User: I have an antibody Fv, VH plus VL, against an Hpt domain-containing protein from Shewanella.
Target sequence: MEHYQQFLDTLDNDTDMVDIILNMYKEEHGEDIIKIKSSYADKNLDELFHVSHSLKGVISNFFEQEICDLLENIETSSKSGEVPPSEVIDTVCHKIEGLNQQIDKILMS
Starting binder, VH and VL: VH: EVQLVESGGSVVQPGRALRLSCAASGITISTIFMYWVRQAPGKGLEWLGVIVPYGGATYYADSVKGRFTISRDNSKNTLYLQMNSLRIEDTAVYYCAKNLSESIFDYYYMDVWGQGTTVTVSS VL: QSVLTQPRSVSGSPGQSVTISCTGTSSDVGKFPYVSWYQQHPGKAPKFMIYDNSIRASGVPDRFSGSKSGNTASLIISGLQAEDEADYYCSSAARIFRLVFGGGTQLTVL
Where does the binder sit?

Advisor: Mostly across the target's helices. The CDR-H3 residues VH I104 and F105 pack on a greasy patch including target I21 and M24, and VL F97 covers L11, M17 and I21. Around that patch, VL R98 pairs with acidic D12, VH S103 hydrogen-bonds to E28, and VL Y34 sits against H53 and G57. Binder residues carry a VH or VL label, numbered sequentially along each chain; the others are the target's. The structures, and the direction of every binding change, are computed predictions that no measurement has confirmed.

User: First step: VH V52T, VH E102G and VL D52V. How would you characterise their impact on the bound state?

Advisor: The bound state is predicted to be strongly destabilised, so the parent sequence stays as it is. VH V52 packs on target M17, and T52 has no steady contact. VH E102 only grazes M24, and G102 loses even that. VL V52 does pack on H53, but contacts from VH Y59, VL P33 and VL R95 disappear. Threonine's polarity probably suits M17 less well, though the three substitutions can't be separated.

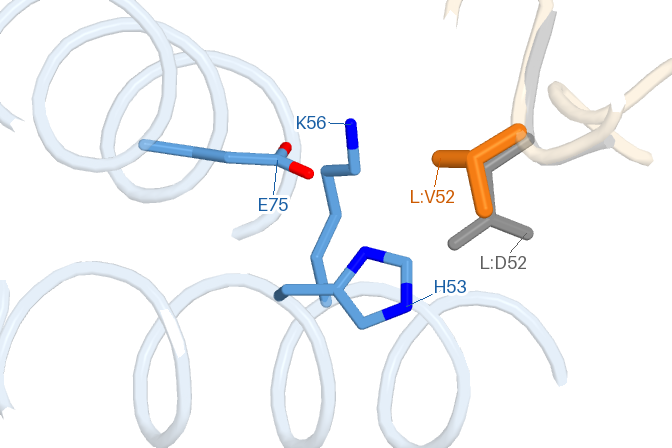
VL D52V near target H53, K56 and E75, with the old side chain gray, the new one orange and target residues blue; the old binder is laid onto the new pose. In every panel, a dashed line is a polar contact in that particular model; the discussion ignores those that don't recur across predictions.

User: Next, VH E102D, S103Y and F105Y. Do they push the affinity up or down?

Advisor: Neither direction, by prediction; the parent sequence is kept. VH Y103 gives up S103's hydrogen bond to target E28, but packs on M24 and E28 and hydrogen-bonds to H29. VH Y105 keeps all of F105's packing and adds a hydrogen bond to the backbone of I21. VH D102 has no steady contact, and VL R95 loses its hydrogen bond to T10. Gains and losses plausibly offset each other.

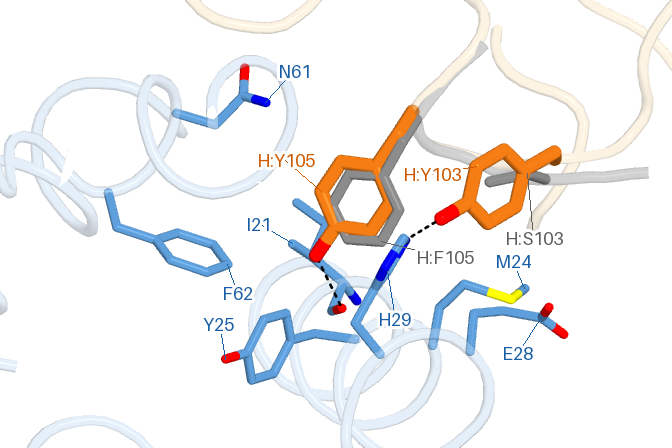
VH F105Y and S103Y, with target I21, M24, Y25, E28, H29, N61 and F62.

User: Now VH G55R, VH I104L and VL P33N. Is this variant predicted to improve on the running best?

Advisor: Yes, a plain improvement, and all three substitutions are carried forward. VH G55 touches nothing steadily, whereas R55 forms a salt bridge with target D14. VL N33 swaps packing on G57 for a hydrogen bond to S60, and VL D52 gains one to H53. On the debit side, VH L104 keeps M24 but loses I21, and VL R95 loses T10. The new pairing of opposite charges at D14 is a likely contributor, not a proven one.

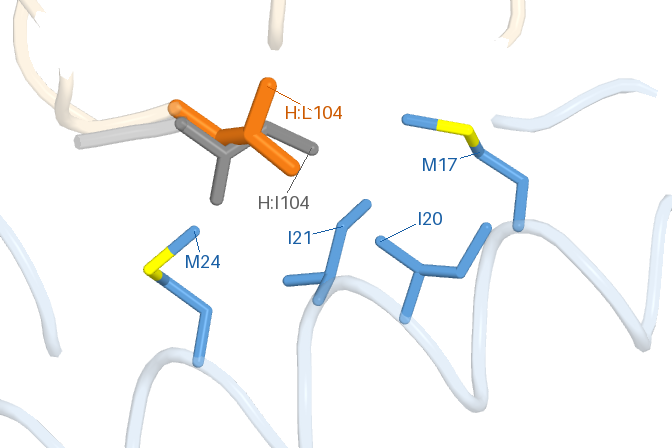
VH I104L, with target M17, I20, I21 and M24.

User: Suppose someone swaps in VH R55Q and VL Y34M. Is that an upgrade for binding?

Advisor: More of a wash, the predictions say, and the parent sequence stays. VH Q55 loses the salt bridge with target D14 but packs on M17 and I20. VL Y34 packs on H53 and G57 and hydrogen-bonds to their backbones; M34 keeps only the packing on H53. The new packing at position 55 may make up for the lost polar contacts.

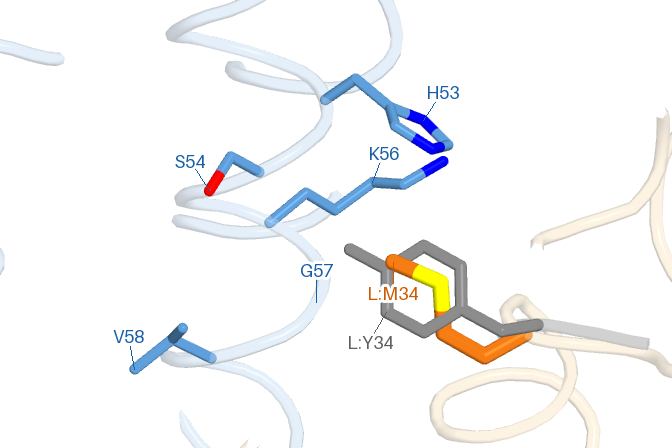
VL Y34M, with target H53, S54, K56, G57 and V58.

User: Do VH R55K, VL V29I and VL F97G make this a better binder?

Advisor: No, a far worse one by prediction, and none is kept. The model no longer settles on a trustworthy arrangement of the complex, so there are no new contacts to read. At stake are VH R55's salt bridge with target D14, VL V29's packing on F63 and Q65, and VL F97's packing on L11, M17 and I21. Glycine has no side chain to cover those three hydrophobic residues, which probably hurts, but the share of each substitution is unknown.

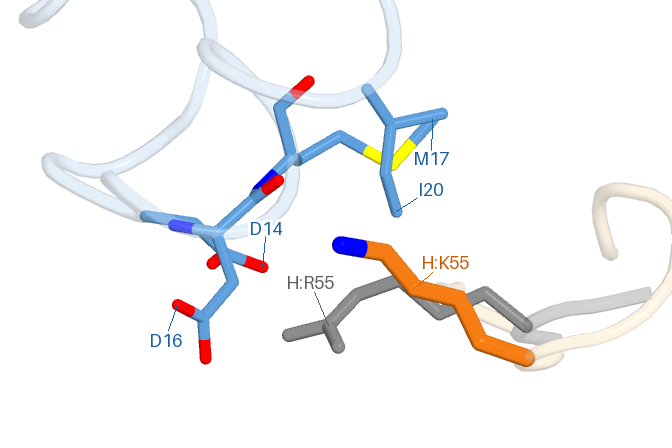
VH R55K, with target D14, D16, M17 and I20; the variant is laid onto the earlier design's pose.

User: What do VH R55M, VH S103K and VL R98Q do to binding?

Advisor: They are predicted to weaken it greatly, so the parent sequence is unchanged. VH M55 trades the salt bridge with target D14 for packing on M17 and I20. VH K103 loses S103's hydrogen bond to E28. VL Q98 still hydrogen-bonds to the backbone of T10, and VH L104 even gains I21. Two arginine charges vanish beside an acidic rim, a plausible cost, yet the contacts only partly account for so large a drop.

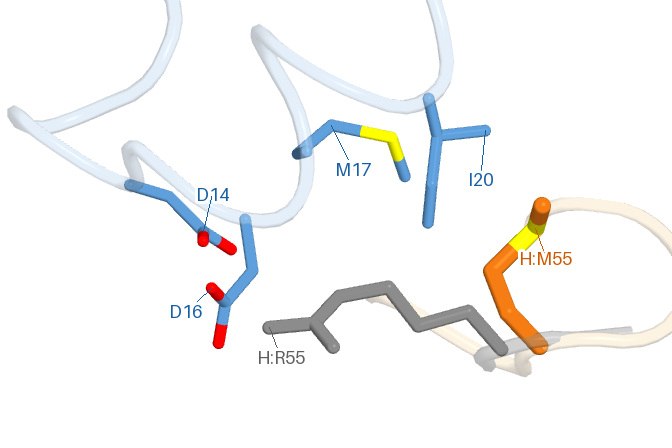
VH R55M, with target D14, D16, M17 and I20.

User: Next, VL G30K, Y34L and F97M. How do they affect the bound state?

Advisor: It is strongly destabilised, according to the predictions, and nothing is carried forward. VL K30 gains packing on target F63, and N33 gains S60. But VL L34 keeps only G57, losing H53 and the backbone hydrogen bonds, while M97 grazes M17 and I21 and loses L11. Leucine cannot replace tyrosine's hydrogen bonds, which probably matters alongside the thinner cover from M97.

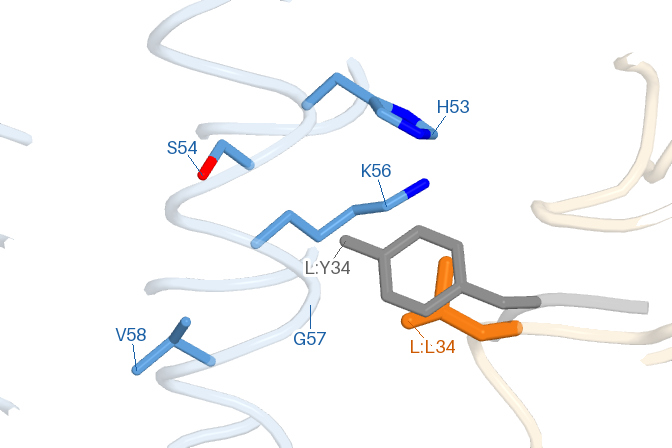
VL Y34L, with target H53, S54, K56, G57 and V58.

User: Would VH Y59A, VL F97L and VL R98F send the affinity up or down?

Advisor: Down, by prediction, and the parent sequence holds. VH A59 loses Y59's packing on target L11. VL L97 keeps M17 and I21 but not L11, and VL F98 only brushes T10 and D12 where R98 hydrogen-bonds to the backbone of T10. VH F33 and V52 pick up packing, but the VH R55 salt bridge goes, as do contacts from VH F105 and Y107. An uncharged phenylalanine is probably a poor stand-in for arginine near D12.

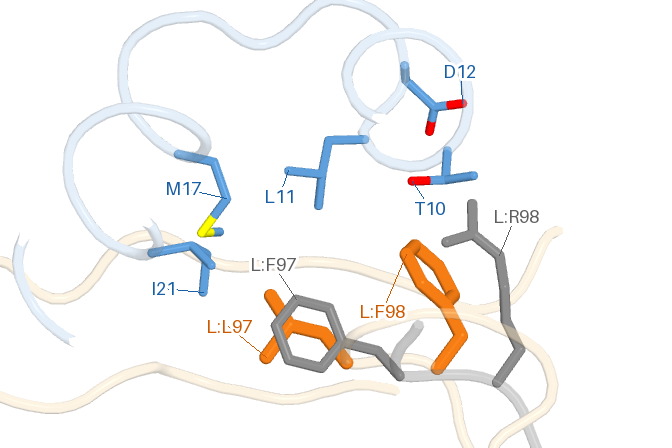
VL F97L and R98F, with target T10, L11, D12, M17 and I21.

User: VH V52I and VL V29I look conservative. Is the variant predicted to beat the running best?

Advisor: No, it is a large step backward in the predictions, and neither is kept. VH I52 packs on target M17 more firmly than V52, and VH R55 adds M17 and I20. Against that, VL I29 loses V29's packing on F63 and Q65, though VL F32 picks up Q65, and VH Y59 loses L11. These contacts don't explain so large a loss.

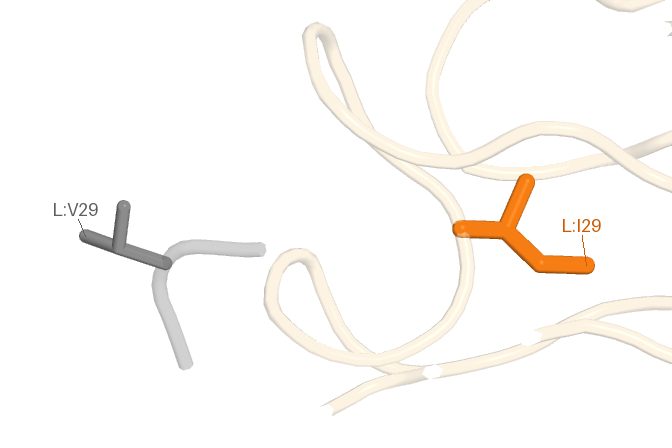
VL V29I, with no target residue close enough to be drawn; the old binder is laid onto the new pose.

User: Suppose VH Y109H, VL K31F and VL I96M go in together. Is that an upgrade?

Advisor: Yes, a plain upgrade by prediction, and all three join the parent sequence. VL M96 keeps target I21 and N61 and exchanges L11 for T10. VH R55 also packs on M17 and I20 now. Neither VH H109 nor VL F31 has a steady contact, and nor do the residues they replace. The gain therefore has no clear source in the contacts, and no single substitution earns the credit.

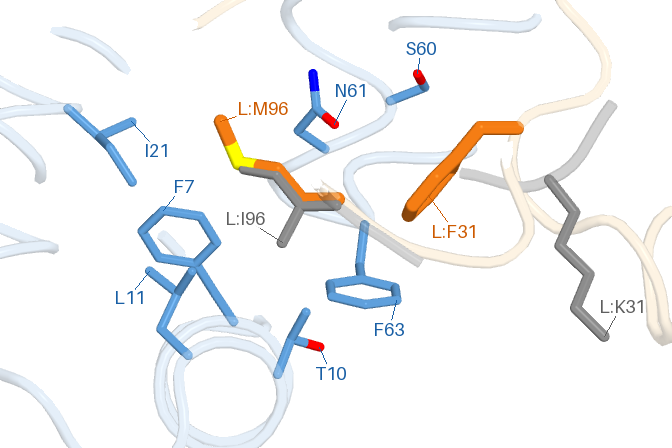
VL I96M and K31F, with target F7, T10, L11, I21, S60, N61 and F63.

User: Do VH F105Y, VL F31R and VL Y34T make it a better binder?

Advisor: No, a far worse one is predicted, and the parent sequence stays. VH Y105 again keeps F105's packing and adds a hydrogen bond to the backbone of target I21. VL R31 only brushes S60, N61, F63 and Q65. VL T34 loses Y34's packing and hydrogen bond at G57, and VH Y107 stops packing on N61. Threonine is probably too small to do tyrosine's job at position 34, but the substitutions remain entangled.

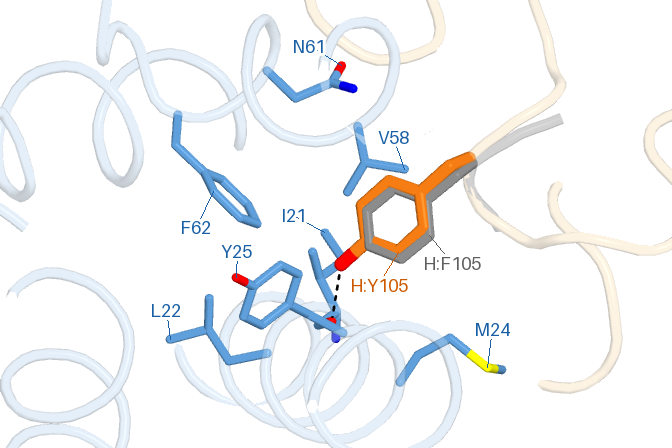
VH F105Y, with target I21, L22, M24, Y25, V58, N61 and F62.

User: What do VH F105Y, VL Y34L and VL D52A do to binding?

Advisor: They weaken it greatly in the predictions, so none is carried forward. VH Y105 hydrogen-bonds to the backbones of target I21 and Y25 but loses its packing on F62. VL L34 keeps G57 without the hydrogen bond, and VL A52 merely grazes H53, where D52 hydrogen-bonds. VH Y108 and VL N33 gain contacts, evidently not enough. Neither leucine nor alanine has a polar side chain to restore what is lost, a likely part of the problem.

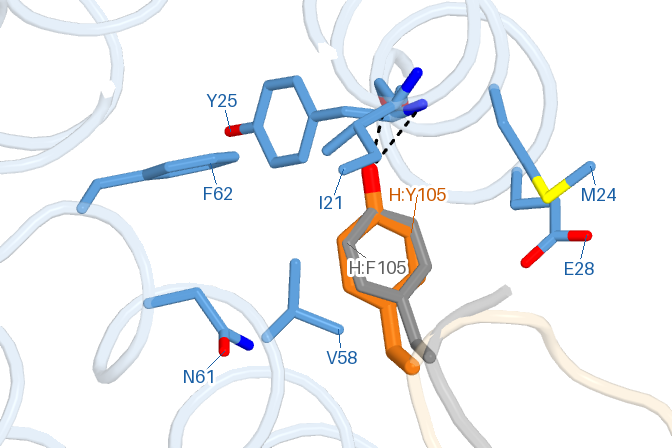
VH F105Y, with target I21, M24, Y25, E28, V58, N61 and F62.

User: Next step: VH G56S and D111A. What happens to the bound state?

Advisor: It is predicted to be plainly stabilised, and both substitutions enter the parent sequence. Neither position has a steady target contact before or after, and no other contact changes notably. The contacts leave this gain unexplained.

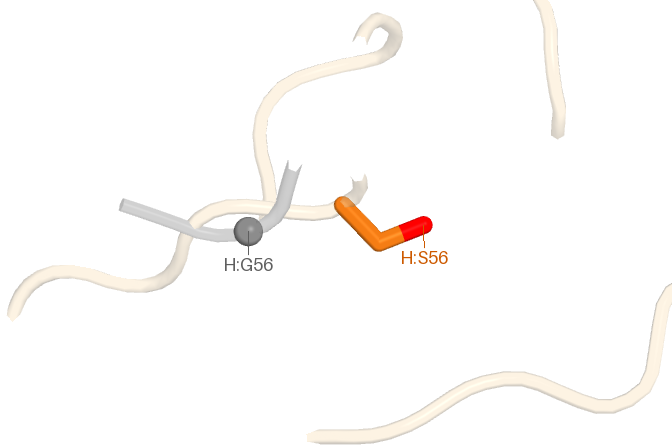
VH G56S, with no target residue close enough to be drawn.

User: And VH Y54W, VL F31P and VL F97N: affinity up or down?

Advisor: Far down, by prediction, and the parent sequence is retained. Once more the modelled complex has no reliable arrangement, so only the old contacts can be read. VH Y54 packs on target M24, VL F31 now packs on Q65, C68 and D69, and VL F97 covers L11, M17 and I21. Polar asparagine is probably a poor match for that last hydrophobic trio, though the other two may also contribute.

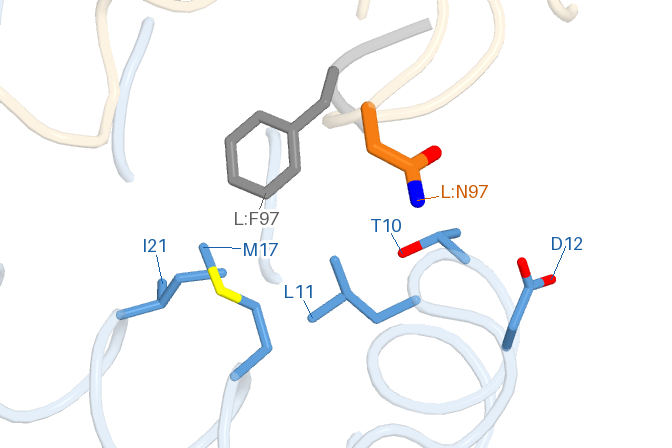
VL F97N, with target T10, L11, D12, M17 and I21.

User: With VH I29V, VL F31R and VL R95G, is an improvement predicted?

Advisor: No, a large step backward, and the parent sequence stands. VL R95 makes a salt bridge with target D12, hydrogen-bonds to the backbone of D9 and packs on T10; G95 makes no steady contact. VL R31 only grazes Q65, D69 and E72, where F31 packs. VH V29 is as contact-free as I29. New contacts from VH Y59, VH Y108 and VL Y34 don't compensate. Losing the charge opposite D12 is a likely cost.

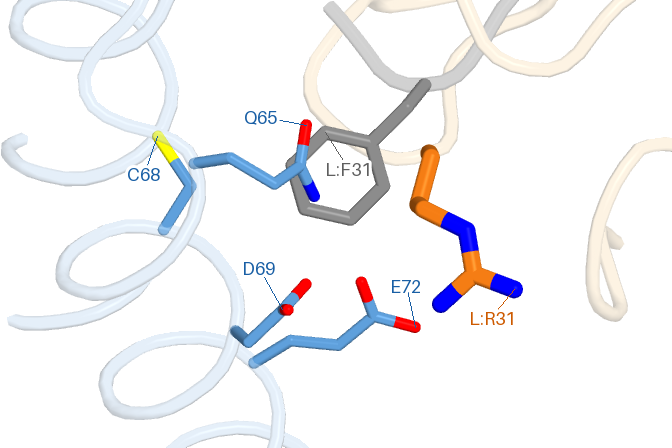
VL F31R, with target Q65, C68, D69 and E72.

User: Which sequence is the overall best, and what does this target want from a binder?

Advisor: The best is the parent sequence as it stands after VH G56S and D111A. It also carries VH G55R, I104L and Y109H, and VL K31F, P33N and I96M. It is predicted to bind far better than the start.
Final binder, VH and VL: VH: EVQLVESGGSVVQPGRALRLSCAASGITISTIFMYWVRQAPGKGLEWLGVIVPYRSATYYADSVKGRFTISRDNSKNTLYLQMNSLRIEDTAVYYCAKNLSESLFDYYHMAVWGQGTTVTVSS VL: QSVLTQPRSVSGSPGQSVTISCTGTSSDVGFFNYVSWYQQHPGKAPKFMIYDNSIRASGVPDRFSGSKSGNTASLIISGLQAEDEADYYCSSAARMFRLVFGGGTQLTVL

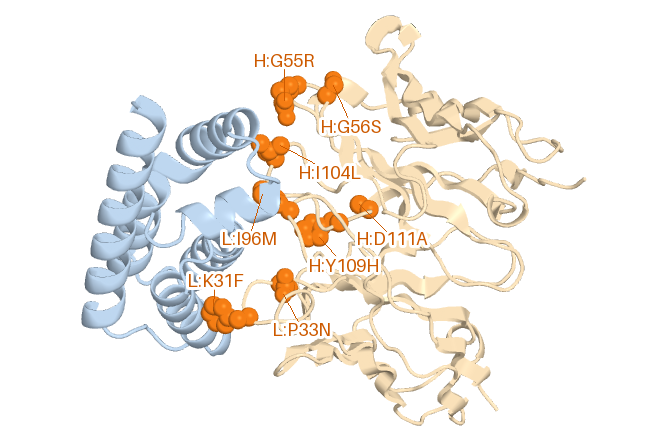
The whole final complex, with the target pale blue, the binder pale orange and the side chains that differ from the start as orange spheres.

The predictions favor a hydrophobic core with charged and polar contacts around it. VL F97 should stay a large aromatic: glycine, methionine, leucine and asparagine all appear only in losing variants. VH L104 and F105 cover target I21 and M24; tyrosine at 105 is tolerated once, but brings no predicted gain.

Around the core, arginines suit the acidic residues: VH R55 at D14, VL R95 and R98 at D12. Position 55 has some latitude, since glutamine roughly holds level alongside VL Y34M. VL Y34 and D52 serve the H53 and G57 side; avoid leucine or threonine at 34, and valine or alanine at 52. VH S103 reaches E28, where tyrosine is tolerated and lysine is not favored. VL F31 looks better aromatic than as arginine or proline.

Most of these substitutions are tested in groups, so treat each preference as a lead, not a rule. VL V29I, mild as it looks, features in two large predicted losses, while VH G56S and D111A help without touching the target. Contacts alone don't tell the whole story.